# Shaping an antibody interface against a DUF2922 protein

The target is a DUF2922 domain-containing protein from Selenomonadaceae, or possibly one domain of it.

Target sequence: MKSTLKMVMKLDEKKTVTLSLASPKTGLTKAEVETCLNEIIAKQAILVNGAAPTGIKEVYVQNTEAQALA

The site combines a helix, the loop after it and neighbouring strand and loop residues. The binder is an antibody Fv, with its VH and VL chains each numbered sequentially.

Starting design: VH: EVQLVQSGAEVKKPGSSVKVSCKASGGSFSKAIISWVRQAPGQGLEWMGVIIVLLGYTNYAQKFQGRVTITADESTSTAYMELSSLRSEDTAVYYCARVDLGSGSFNALLYWGQGTLVTVSS VL: NFMLTQPHSVSESPGKTVTISCTRSSGSISSRDVQWYQQRPGSAPTTVIYDNNKRLSGVPDRFSGSIDSSSNSASLTISGLKTEDEADYYCQSYDVSSQSLVFGGGTKLTVL

Backbone model:
């Protein structure tokens, strides 16, 4: 099973950008991630495709696994 | 109190790799933001990259992109910096430095390790 | 991308006051906070000032930091100079465009 942390960030009222991080640590909470992302937004510590995010839209973990066919 | 203790000095041949450790104590390691900074003999400070431990997010200075890997191990409260394809100009003292999430000082370095001398010679 | 320029060296007598400048080449010095680090010979850097003017715990109050928007510079001021203040001093800020910490070239302070 492959896990990816998806952080959907706002650029403006209509546009978003998603930061994806593979293999997030186990037990990571939404509150912890959002607190970190808010500090990143305030300090413009991360650019995504050259743009500084201005807010958070959604945070989730996407799990993907291969299912063998019988 | 936050402390950072680094691994000992290393002598390396050109073309090899080095992995320097930075063991943290004090505060919560999961909140650590750890940068690596190097200093060639007689020269100034040069930022190499950062890890945000909570997220496992890394960012590297363009000069080192492709040669540097920064990791963290929460179980041992230790960060690592690995620099590959070493050249003589990589001879330097390598420092880890830390600031914590929630400090409001995200882009600062507040606590420093003692440094690790890496000498690259044939 | 910007550079931070510091004088190569400064000197002053014990008990006097010295100011070390840190000038930003492009964009506003005020757009991002400035830090100051002290490095005594043979030692690791230590943080003296962060966020423009805040002293790290344990740093004497004779160390102060300031920003001057008109000259686009930051300054570290050390009053009541002591011989133990003899060190290299580095300013540092953040470059959003490269997502990198930027250091000044360093200033060697000699206390005569």
């Amino acid at each position: 099973m492959k896990s990816t942390l998806k952080m959907v960030m706002k650029l403006d009222e209509k546009k978003t950008v998603t930061l994806s991080l593979a293999s997030p640590k186990t037990g990571l909470t939404k509150a912890e991630v959002e607190t970190c992302l808010n500090e990143i937004i305030a300090k413009q510590a991360i650019l995504v495709n050259g743009a500084a995010p201005t807010g958070i839209k959604e945070v989730y973990v996407q799990n993907t696994e291969a299912q063998a066919l019988a | 109190e936050v402390q950072l203790v680094q691994s000992g000095a290393e002598v390396k041949k050109p073309g090899s790799s080095v992995k320097v450790s930075c063991k943290a104590s004090g505060g919560s390691f999961s909140k650590a933001i750890i940068s690596w900074v190097r200093q060639a003999p007689g020269q100034g400070l040069e930022w190499m990259g950062v890890i945000i431990v909570l997220l496992g997010y890394t960012n590297y200075a363009q000069k080192f992109q492709g040669r540097v890997t920064i990791t963290a191990d929460e179980s041992t409260s230790t960060a690592y910096m690995e620099l590959s394809s070493l050249r003589s100009e990589d001879t330097a003292v390598y420092y880890c430095a830390r600031v914590d999430l929630g400090s409001g000082s995200f882009n600062a370095l507040l606590y420093w390790g003692q440094g690790t001398l890496v000498t690259v010679s044939s | 991308n910007f550079m931070l320029t510091q004088p190569h060296s400064v000197s002053e007598s014990p008990g006097k006051t010295v100011t070390i400048s840190c000038t930003r080449s492009s964009g506003s010095i005020s757009s991002r906070d400035v830090q100051w680090y002290q490095q005594r010979p043979g030692s690791a850097p230590t943080t003296v000032i962060y966020d423009n003017n805040k002293r790290l715990s344990g740093v004497p109050d004779r160390f102060s930091g300031s920003i001057d928007s008109s000259s686009n510079s930051a300054s570290l001021t050390i009053s009541g100079l002591k011989t133990e203040d003899e060190a290299d001093y580095y300013c540092q800020s953040y470059d959003v465009s490269s997502q990198s910490l930027v250091f000044g070239g360093g200033t060697k302070l000699t206390v005569l």

The target helix presents nonpolar Val33, Cys36 and Ile40 among charged Glu32, Glu39 and Lys43, and the loop continues through Gln44, Ala45, Ile46 and Leu47. Binder residues are marked VH or VL, and all others belong to the target.

Every structure and binding effect here is computed, not measured. Each step is compared with the reference, the best design so far, beginning with the starting design.

## CDR-H2 and the target helix

Where do VH p.Ile52Gly and VH p.Leu54Glu put the design: stronger binder, weaker binder or no change? It is predicted to be a much weaker binder. In the reference, VH Leu54 rests against target Leu28, Glu32 and Cys36, while VH Ile52 grazes Cys36 and Ile40. The variant has no reliable pose. A carboxylate beside Glu32 may be repelled, and glycine may loosen the binder's loop.

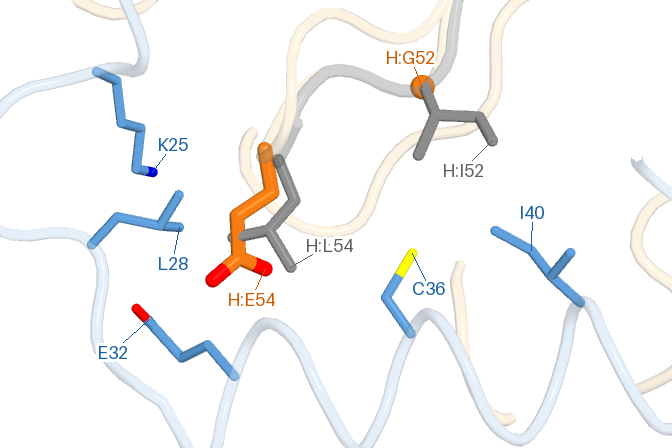
VH p.Leu54Glu and VH p.Ile52Gly are laid onto the reference pose, with old side chains gray, new ones orange and target Lys25, Leu28, Glu32, Cys36 and Ile40 blue. Throughout, dashed lines are the polar contacts of just the one model drawn; the text goes by what most predictions agree on, which may be fewer bonds.

Is the interaction likely to be reinforced by VH p.Leu54His and VL p.Gln99Tyr? No, it is predicted to be badly undermined. VH Leu54 meets the helix, while VL Gln99 lies against target Ile46 and Leu47 and hydrogen-bonds to the Leu47 backbone. The variant cannot be placed with confidence; rigid, polar rings may disturb both ends of the interface.

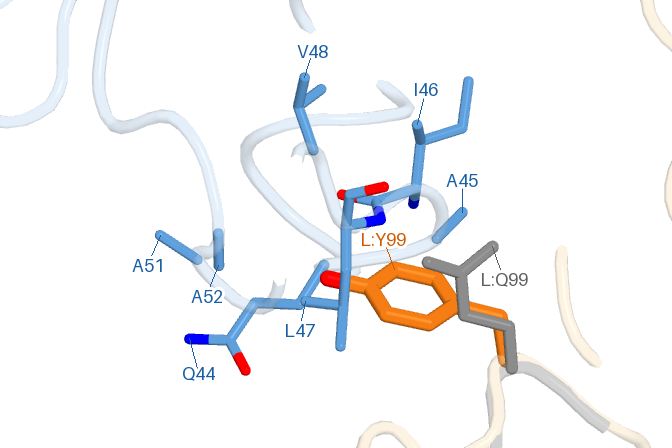
VL p.Gln99Tyr is laid onto the reference pose near target Gln44, Ala45, Ile46 and Leu47.

## CDR-H3 and VL around the end of the helix

Could you say whether VH p.Phe106Asn and VL p.Val96Leu favour binding? Yes, the prediction is favourable, and both enter the reference. VH Phe106 covers target Glu39, Ile40, Lys43 and Ala45, whereas asparagine keeps only Glu39. However, VL Leu96 reaches beyond valine's contact with Gln44 to Ile46 and Leu47.

Elsewhere, VH Tyr57 gains Leu19 and VL Arg32 bonds to the Lys43 and Gln44 backbone, while VH Gly104 loses its bond to Glu39. The added nonpolar packing plausibly outweighs the losses, though neither substitution is tested alone.

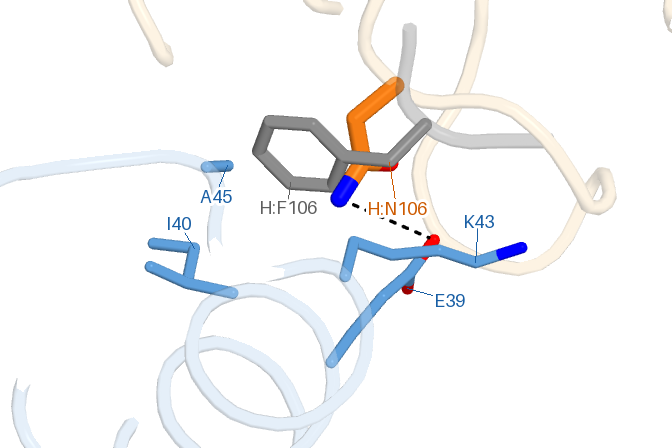
VH p.Phe106Asn is shown with target Glu39, Ile40, Lys43 and Ala45.

Could VH p.Leu110Asp and VL p.Arg32Thr give a tighter hold? No, the predicted hold is far looser, with no dependable pose. Threonine is probably too short for the bonds VL Arg32 makes to the target backbone. VH Leu110 has no steady target contact, so any harm from aspartate may come through the antibody's own structure.

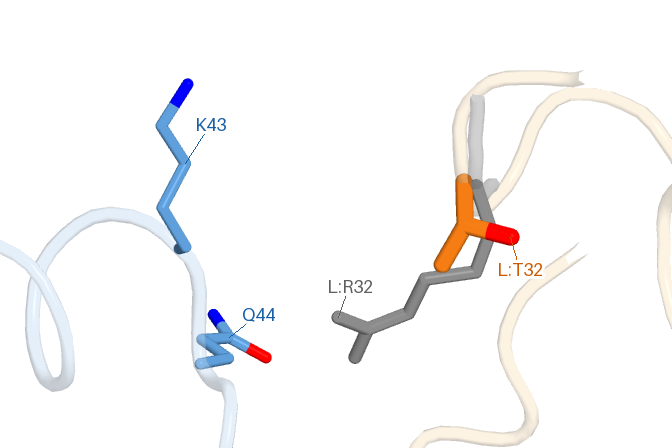
VL p.Arg32Thr is laid onto the reference pose beside target Lys43 and Gln44.

Do VH p.Asn106Leu and VL p.Tyr94Phe make the design bind better? Yes, predicted binding goes up, and both are carried into the reference. Where VH Asn106 touches only target Glu39, leucine adds Ile40 and Lys43, probably suiting the nonpolar Ile40 and the carbon stems of its charged neighbours. VL Phe94 stays against Ala45 but gives up tyrosine's hydrogen bond to that residue's backbone. Their separate contributions are unknown.

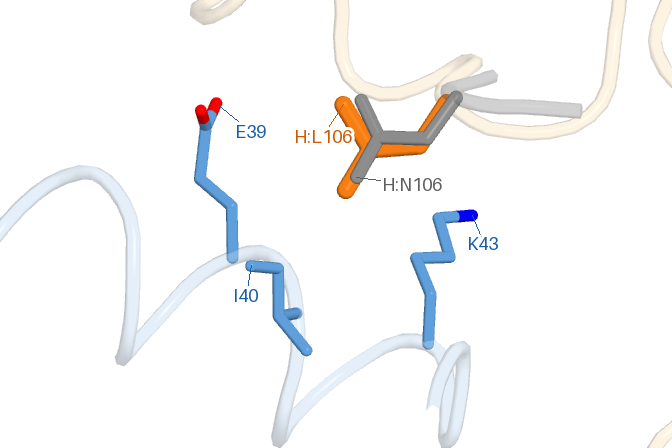
VH p.Asn106Leu is shown with target Glu39, Ile40 and Lys43.

## CDR-L3 and the target loop

In the model, do VH p.Gly104Ser and VL p.Leu96Ile tighten or loosen the complex? They loosen the modelled complex. VH Ser104 preserves the backbone bond to target Lys43, but VL Ile96 keeps only Leu47, losing Gln44 and Ile46. The salt bridge from VL Asp33 to Lys43 also disappears. Isoleucine branches nearer the backbone than leucine, so shape may matter as well as hydrophobicity.

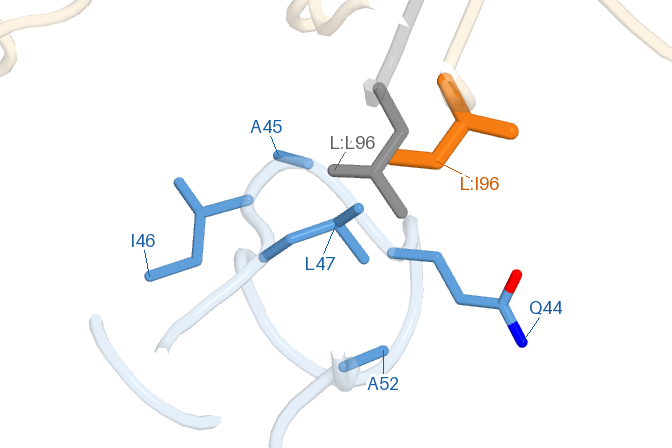
VL p.Leu96Ile is shown with target Gln44, Ile46 and Leu47.

Would you sort VH p.Asn107Ser with VL p.Leu96Lys as stronger, weaker or unchanged? The predicted binder is weaker. VH Ser107 loses asparagine's faint contact with target Lys43 and Ala45, and VL Lys96 only brushes Gln44 and Leu47.

CDR-H2 also rearranges: VH Leu54 leaves Leu28 and Glu32, and VH Leu55 leaves Val33. New packing of VH Leu55 against Leu19 and Ile40, and VH Lys31 against Cys36, apparently does not compensate.

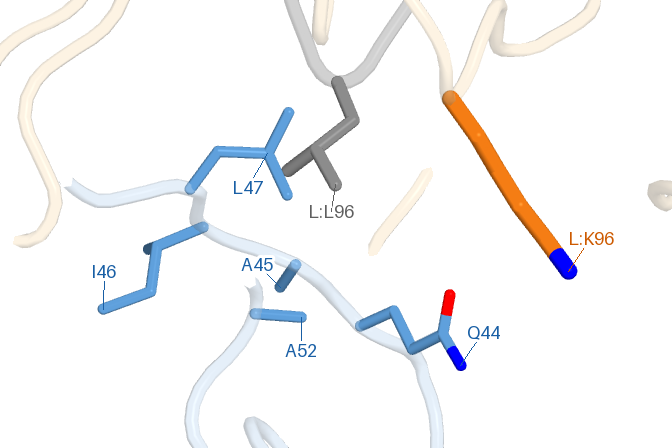
VL p.Leu96Lys is shown with target Gln44, Ile46 and Leu47.

Are VL p.Arg32Asp and VL p.Leu96Lys likely to reinforce the interaction? No, its predicted strength is about the same, and the reference stays. VL Asp32 lacks arginine's bonds to the target backbone, and VL Lys96 merely skims Leu47. The pose shifts with the same CDR-H2 losses, while VH Leu54 gains Met7, VH Leu55 gains Leu19 and VH Lys31 gains Cys36. These contacts do not readily explain the even result.

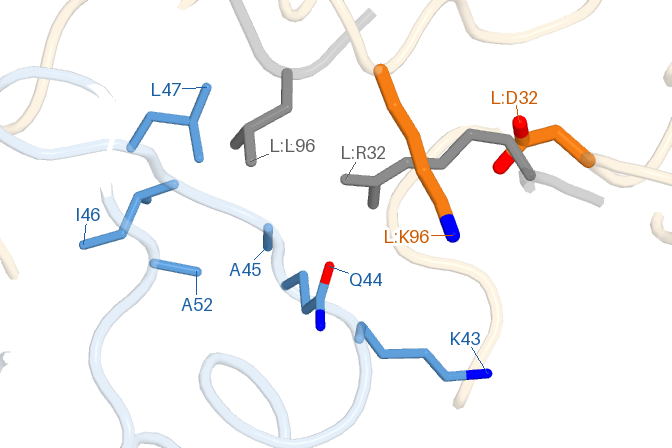
VL p.Leu96Lys and VL p.Arg32Asp are shown with target Lys43, Gln44, Ile46 and Leu47.

## Across the strands, helix and loop

Would VH p.Leu55His with VL p.Phe94Asn be a favourable change? No, it is predicted to be strongly unfavourable. In the reference, VH Leu55 nestles among target Met7, Val33 and Cys36, and VL Phe94 covers Ala45. No trustworthy pose emerges, perhaps because both nonpolar patches are offered polar partners.

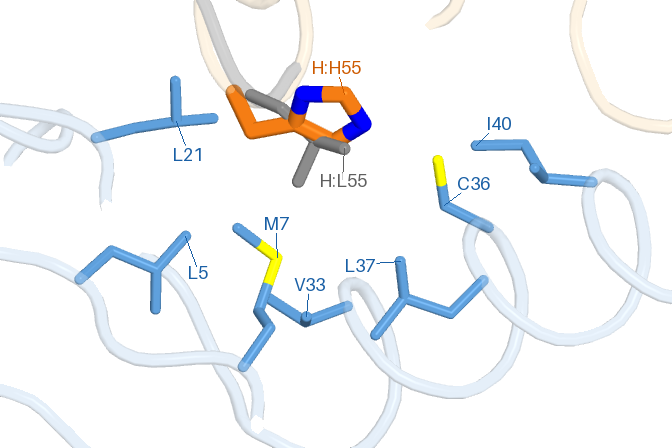
VH p.Leu55His is laid onto the reference pose among target Met7, Val33, Cys36 and Ile40.

Could VH p.Leu55Trp and VH p.Tyr57Val tighten the hold? No, a far looser hold is predicted, and the pose is uncertain. Tryptophan may crowd the space VH Leu55 fills, while valine may fall short of target Leu19, Leu21 and Ile46, which VH Tyr57 spans.

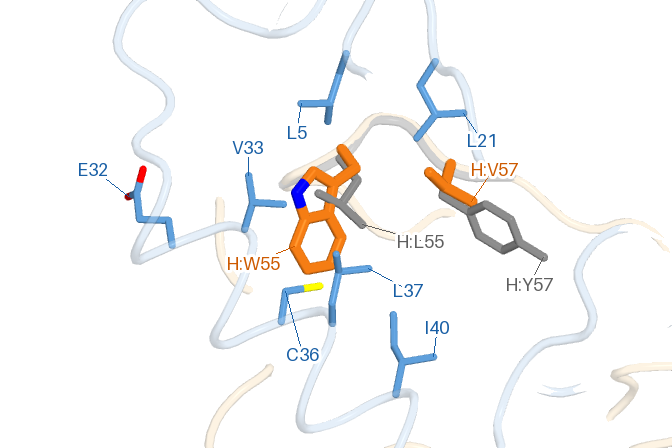
VH p.Leu55Trp and VH p.Tyr57Val are laid onto the reference pose near target Leu21, Val33, Cys36 and Ile40.

Does binding improve with VH p.Leu106Tyr and VL p.Asp33Asn? No, computed binding is far worse. VH Tyr106 keeps target Ile40 and Lys43 but trades Glu39 for Ala45. Neutral VL Asn33 loses the salt bridge to Lys43 and makes no lasting contact. The missing charge, the larger ring or both could be responsible.

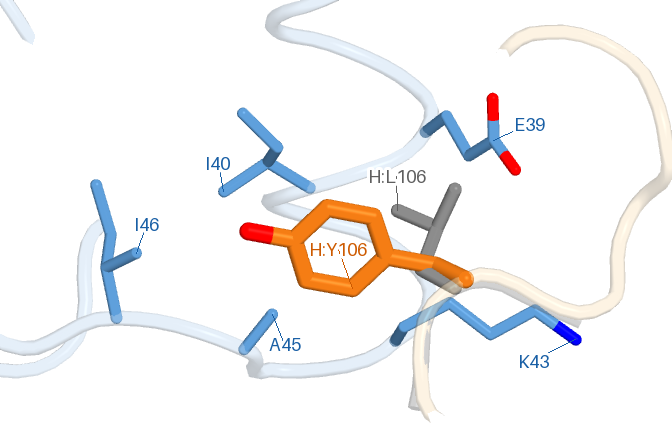
VH p.Leu106Tyr is shown with target Glu39, Ile40, Lys43 and Ala45.

Do VL p.Arg32Thr and VL p.Leu96Lys tighten or loosen the modelled complex? They are predicted to loosen it. VL Thr32 loses the bonds to the target backbone, and VL Lys96 only grazes Gln44. The pose shifts, with the same VH contact changes as when VL Asp32 accompanies this lysine. Those variants differ only at VL position 32, so aspartate fares better than threonine in this setting, possibly through longer-range attraction to Lys43.

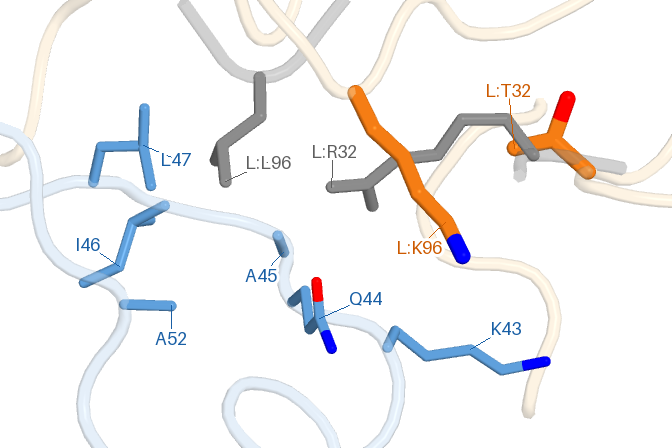
VL p.Leu96Lys and VL p.Arg32Thr are shown with target Lys43, Gln44, Ile46 and Leu47.

## The two ends of the site

Do VH p.Ser30Asp and VL p.Leu96Ala make a stronger binder, a weaker one or no difference? They make a weaker one in the prediction. VH Asp30, like serine, hardly meets target Lys25 and forms no salt bridge. VL Ala96 retains only a glancing contact with Leu47, probably being too short to cover the loop. The pose shifts, and CDR-H2 exchanges Leu28, Glu32 and Val33 for Leu19 and Ile40.

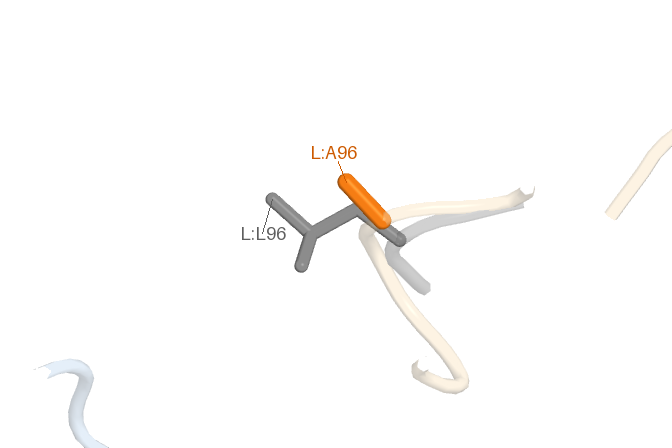
VL p.Leu96Ala is shown with the reference binder laid onto the new pose and no target residue near enough to draw.

Is reinforcement likely from VH p.Leu54Arg and VL p.Arg32His? No, the predicted interaction is undermined. VH Arg54 stays against target Glu32 and adds hydrogen bonds with it and Lys25, but loses leucine's packing with Leu28 and Cys36. VL His32 preserves the bonds to the Lys43 and Gln44 backbone, and VH Ile52 gains Ile40. The new polar bonds may be poor compensation for the lost nonpolar fit.

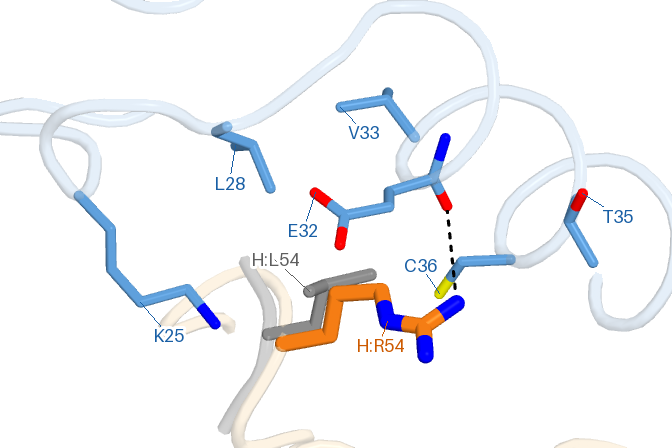
VH p.Leu54Arg is shown with target Lys25, Leu28, Glu32 and Cys36.

## CDR-H3 and CDR-L3 together

Can you tell whether VH p.Asn107Asp and VL p.Leu96Arg are favourable? The predicted effect is roughly neutral, so neither is kept. VH Asp107 remains marginal, brushing target Lys43 but no longer Ala45. VL Arg96 gives up Ile46 and Leu47, yet lies against Gln44 and hydrogen-bonds to it. CDR-H2 again loses Leu28, Glu32 and Val33, while VH Lys31 gains a salt bridge to Glu32. The new polar contacts may help offset the losses.

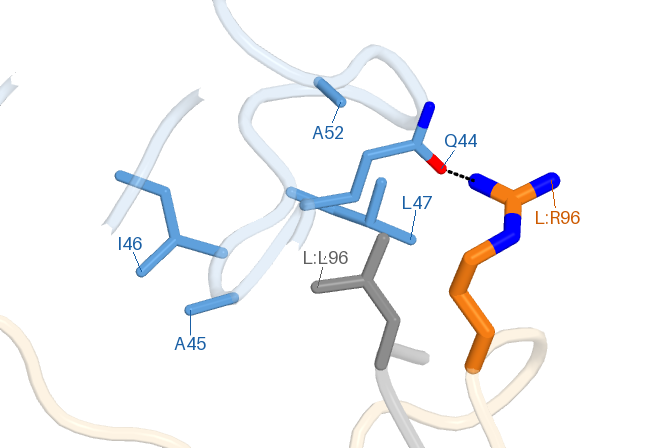
VL p.Leu96Arg is shown with target Gln44, Ile46 and Leu47.

Does the modelled complex tighten or loosen with VH p.Gly102His and VL p.Leu96Lys? It loosens greatly in the model. VH His102 keeps glycine's backbone bond to target Glu39, adds a side-chain bond to it and touches Thr35. VL Lys96 bonds to Gln44 and retains Leu47 but loses Ile46, while VL Arg32 loses its bond to Gln44. The contacts alone do not explain so large a drop.

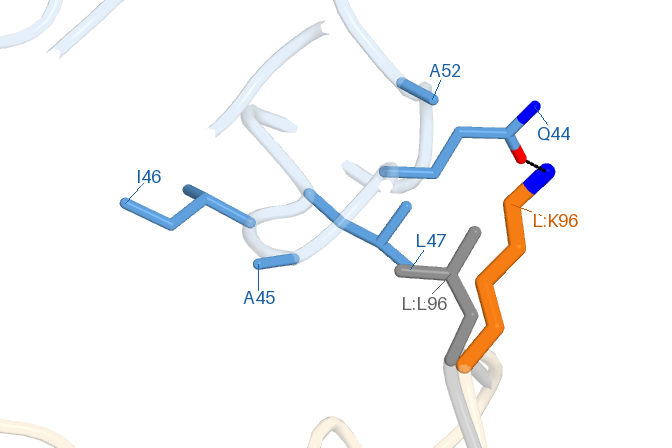
VL p.Leu96Lys is shown with target Gln44, Ile46 and Leu47.

Might VH p.Leu106Gln and VL p.Leu96Met give a tighter hold? No, the expected hold is looser. VH Gln106 keeps leucine's packing partners and adds hydrogen bonds to target Glu39, while VL Met96 keeps Gln44 and Leu47 but misses Ile46. The pose shifts, moving CDR-H2 contacts from Leu28, Glu32 and Val33 to Met7 and Leu19. The added bonds may not repay the cost of stripping water from an amide.

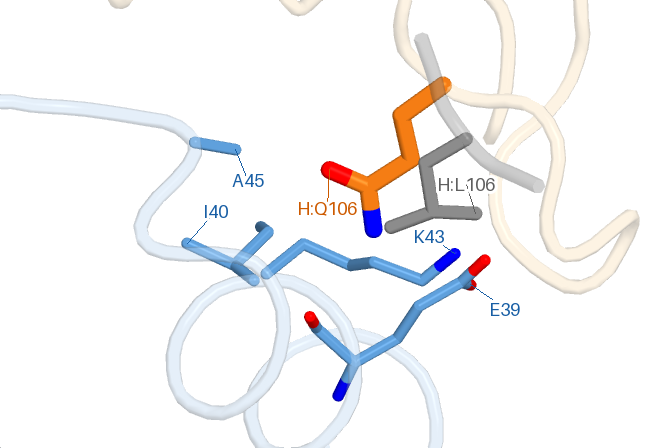
VH p.Leu106Gln is shown with target Glu39, Ile40, Lys43 and Ala45.

Do VH p.Leu106Lys and VL p.Leu96Val improve binding? No, predicted binding is much worse. VH Lys106 keeps only target Ile40, and VL Val96 meets Ala45 instead of Gln44, Ile46 and Leu47. The VL Arg32 hydrogen bonds and the VL Asp33 salt bridge vanish, perhaps because a positive charge near Lys43 disrupts that network.

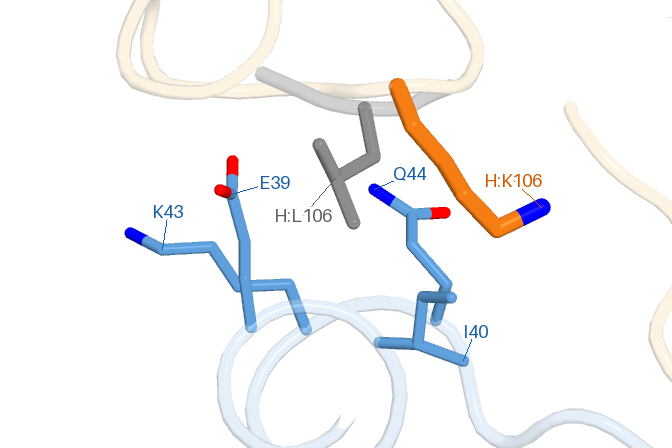
VH p.Leu106Lys is shown with target Glu39, Ile40, Lys43 and Gln44.

## The whole interface

The best design overall carries VH p.Phe106Leu, reached by way of asparagine, with VL p.Tyr94Phe and VL p.Val96Leu. Its predicted binding is far better than the start's, and its interface is modelled with confidence.

Final design: VH: EVQLVQSGAEVKKPGSSVKVSCKASGGSFSKAIISWVRQAPGQGLEWMGVIIVLLGYTNYAQKFQGRVTITADESTSTAYMELSSLRSEDTAVYYCARVDLGSGSLNALLYWGQGTLVTVSS VL: NFMLTQPHSVSESPGKTVTISCTRSSGSISSRDVQWYQQRPGSAPTTVIYDNNKRLSGVPDRFSGSIDSSSNSASLTISGLKTEDEADYYCQSFDLSSQSLVFGGGTKLTVL

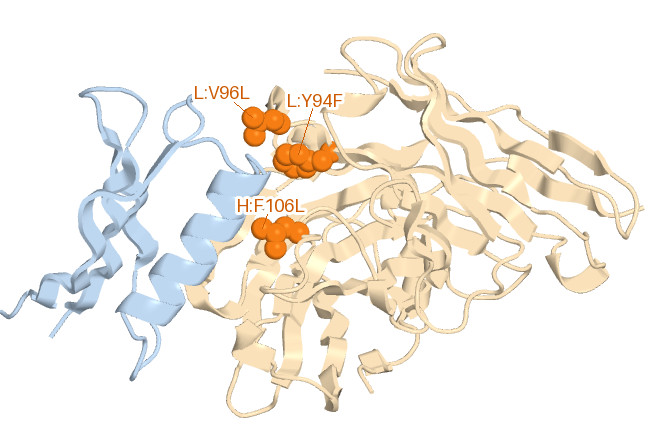
The final complex has the target in pale blue, the binder in pale orange and side chains that differ from the start as orange spheres.

Because substitutions come in pairs, preferences at single positions are inferences. The predictions favour medium-sized nonpolar side chains along the target helix: VH Leu54 against Leu28 and Cys36, VH Leu55 against Met7 and Val33, and VH Leu106 across Glu39, Ile40 and Lys43. At the target loop they favour VL Leu96 against Ile46 and Leu47, flanked by aromatic VL Phe94 and VH Tyr57. Polar support comes from VL Asp33 pairing with Lys43, from VL Arg32 and VL Gln99 bonding to the target backbone, and from the backbones of VH Gly102 and VH Gly104.

The predictions argue against charged or bulky replacements at VH positions 54, 55 and 106, and against removing the negative partner of Lys43. Variants that replace VL Leu96 at best break even, and extra hydrogen bonds bring no predicted gain where leucine packing is given up.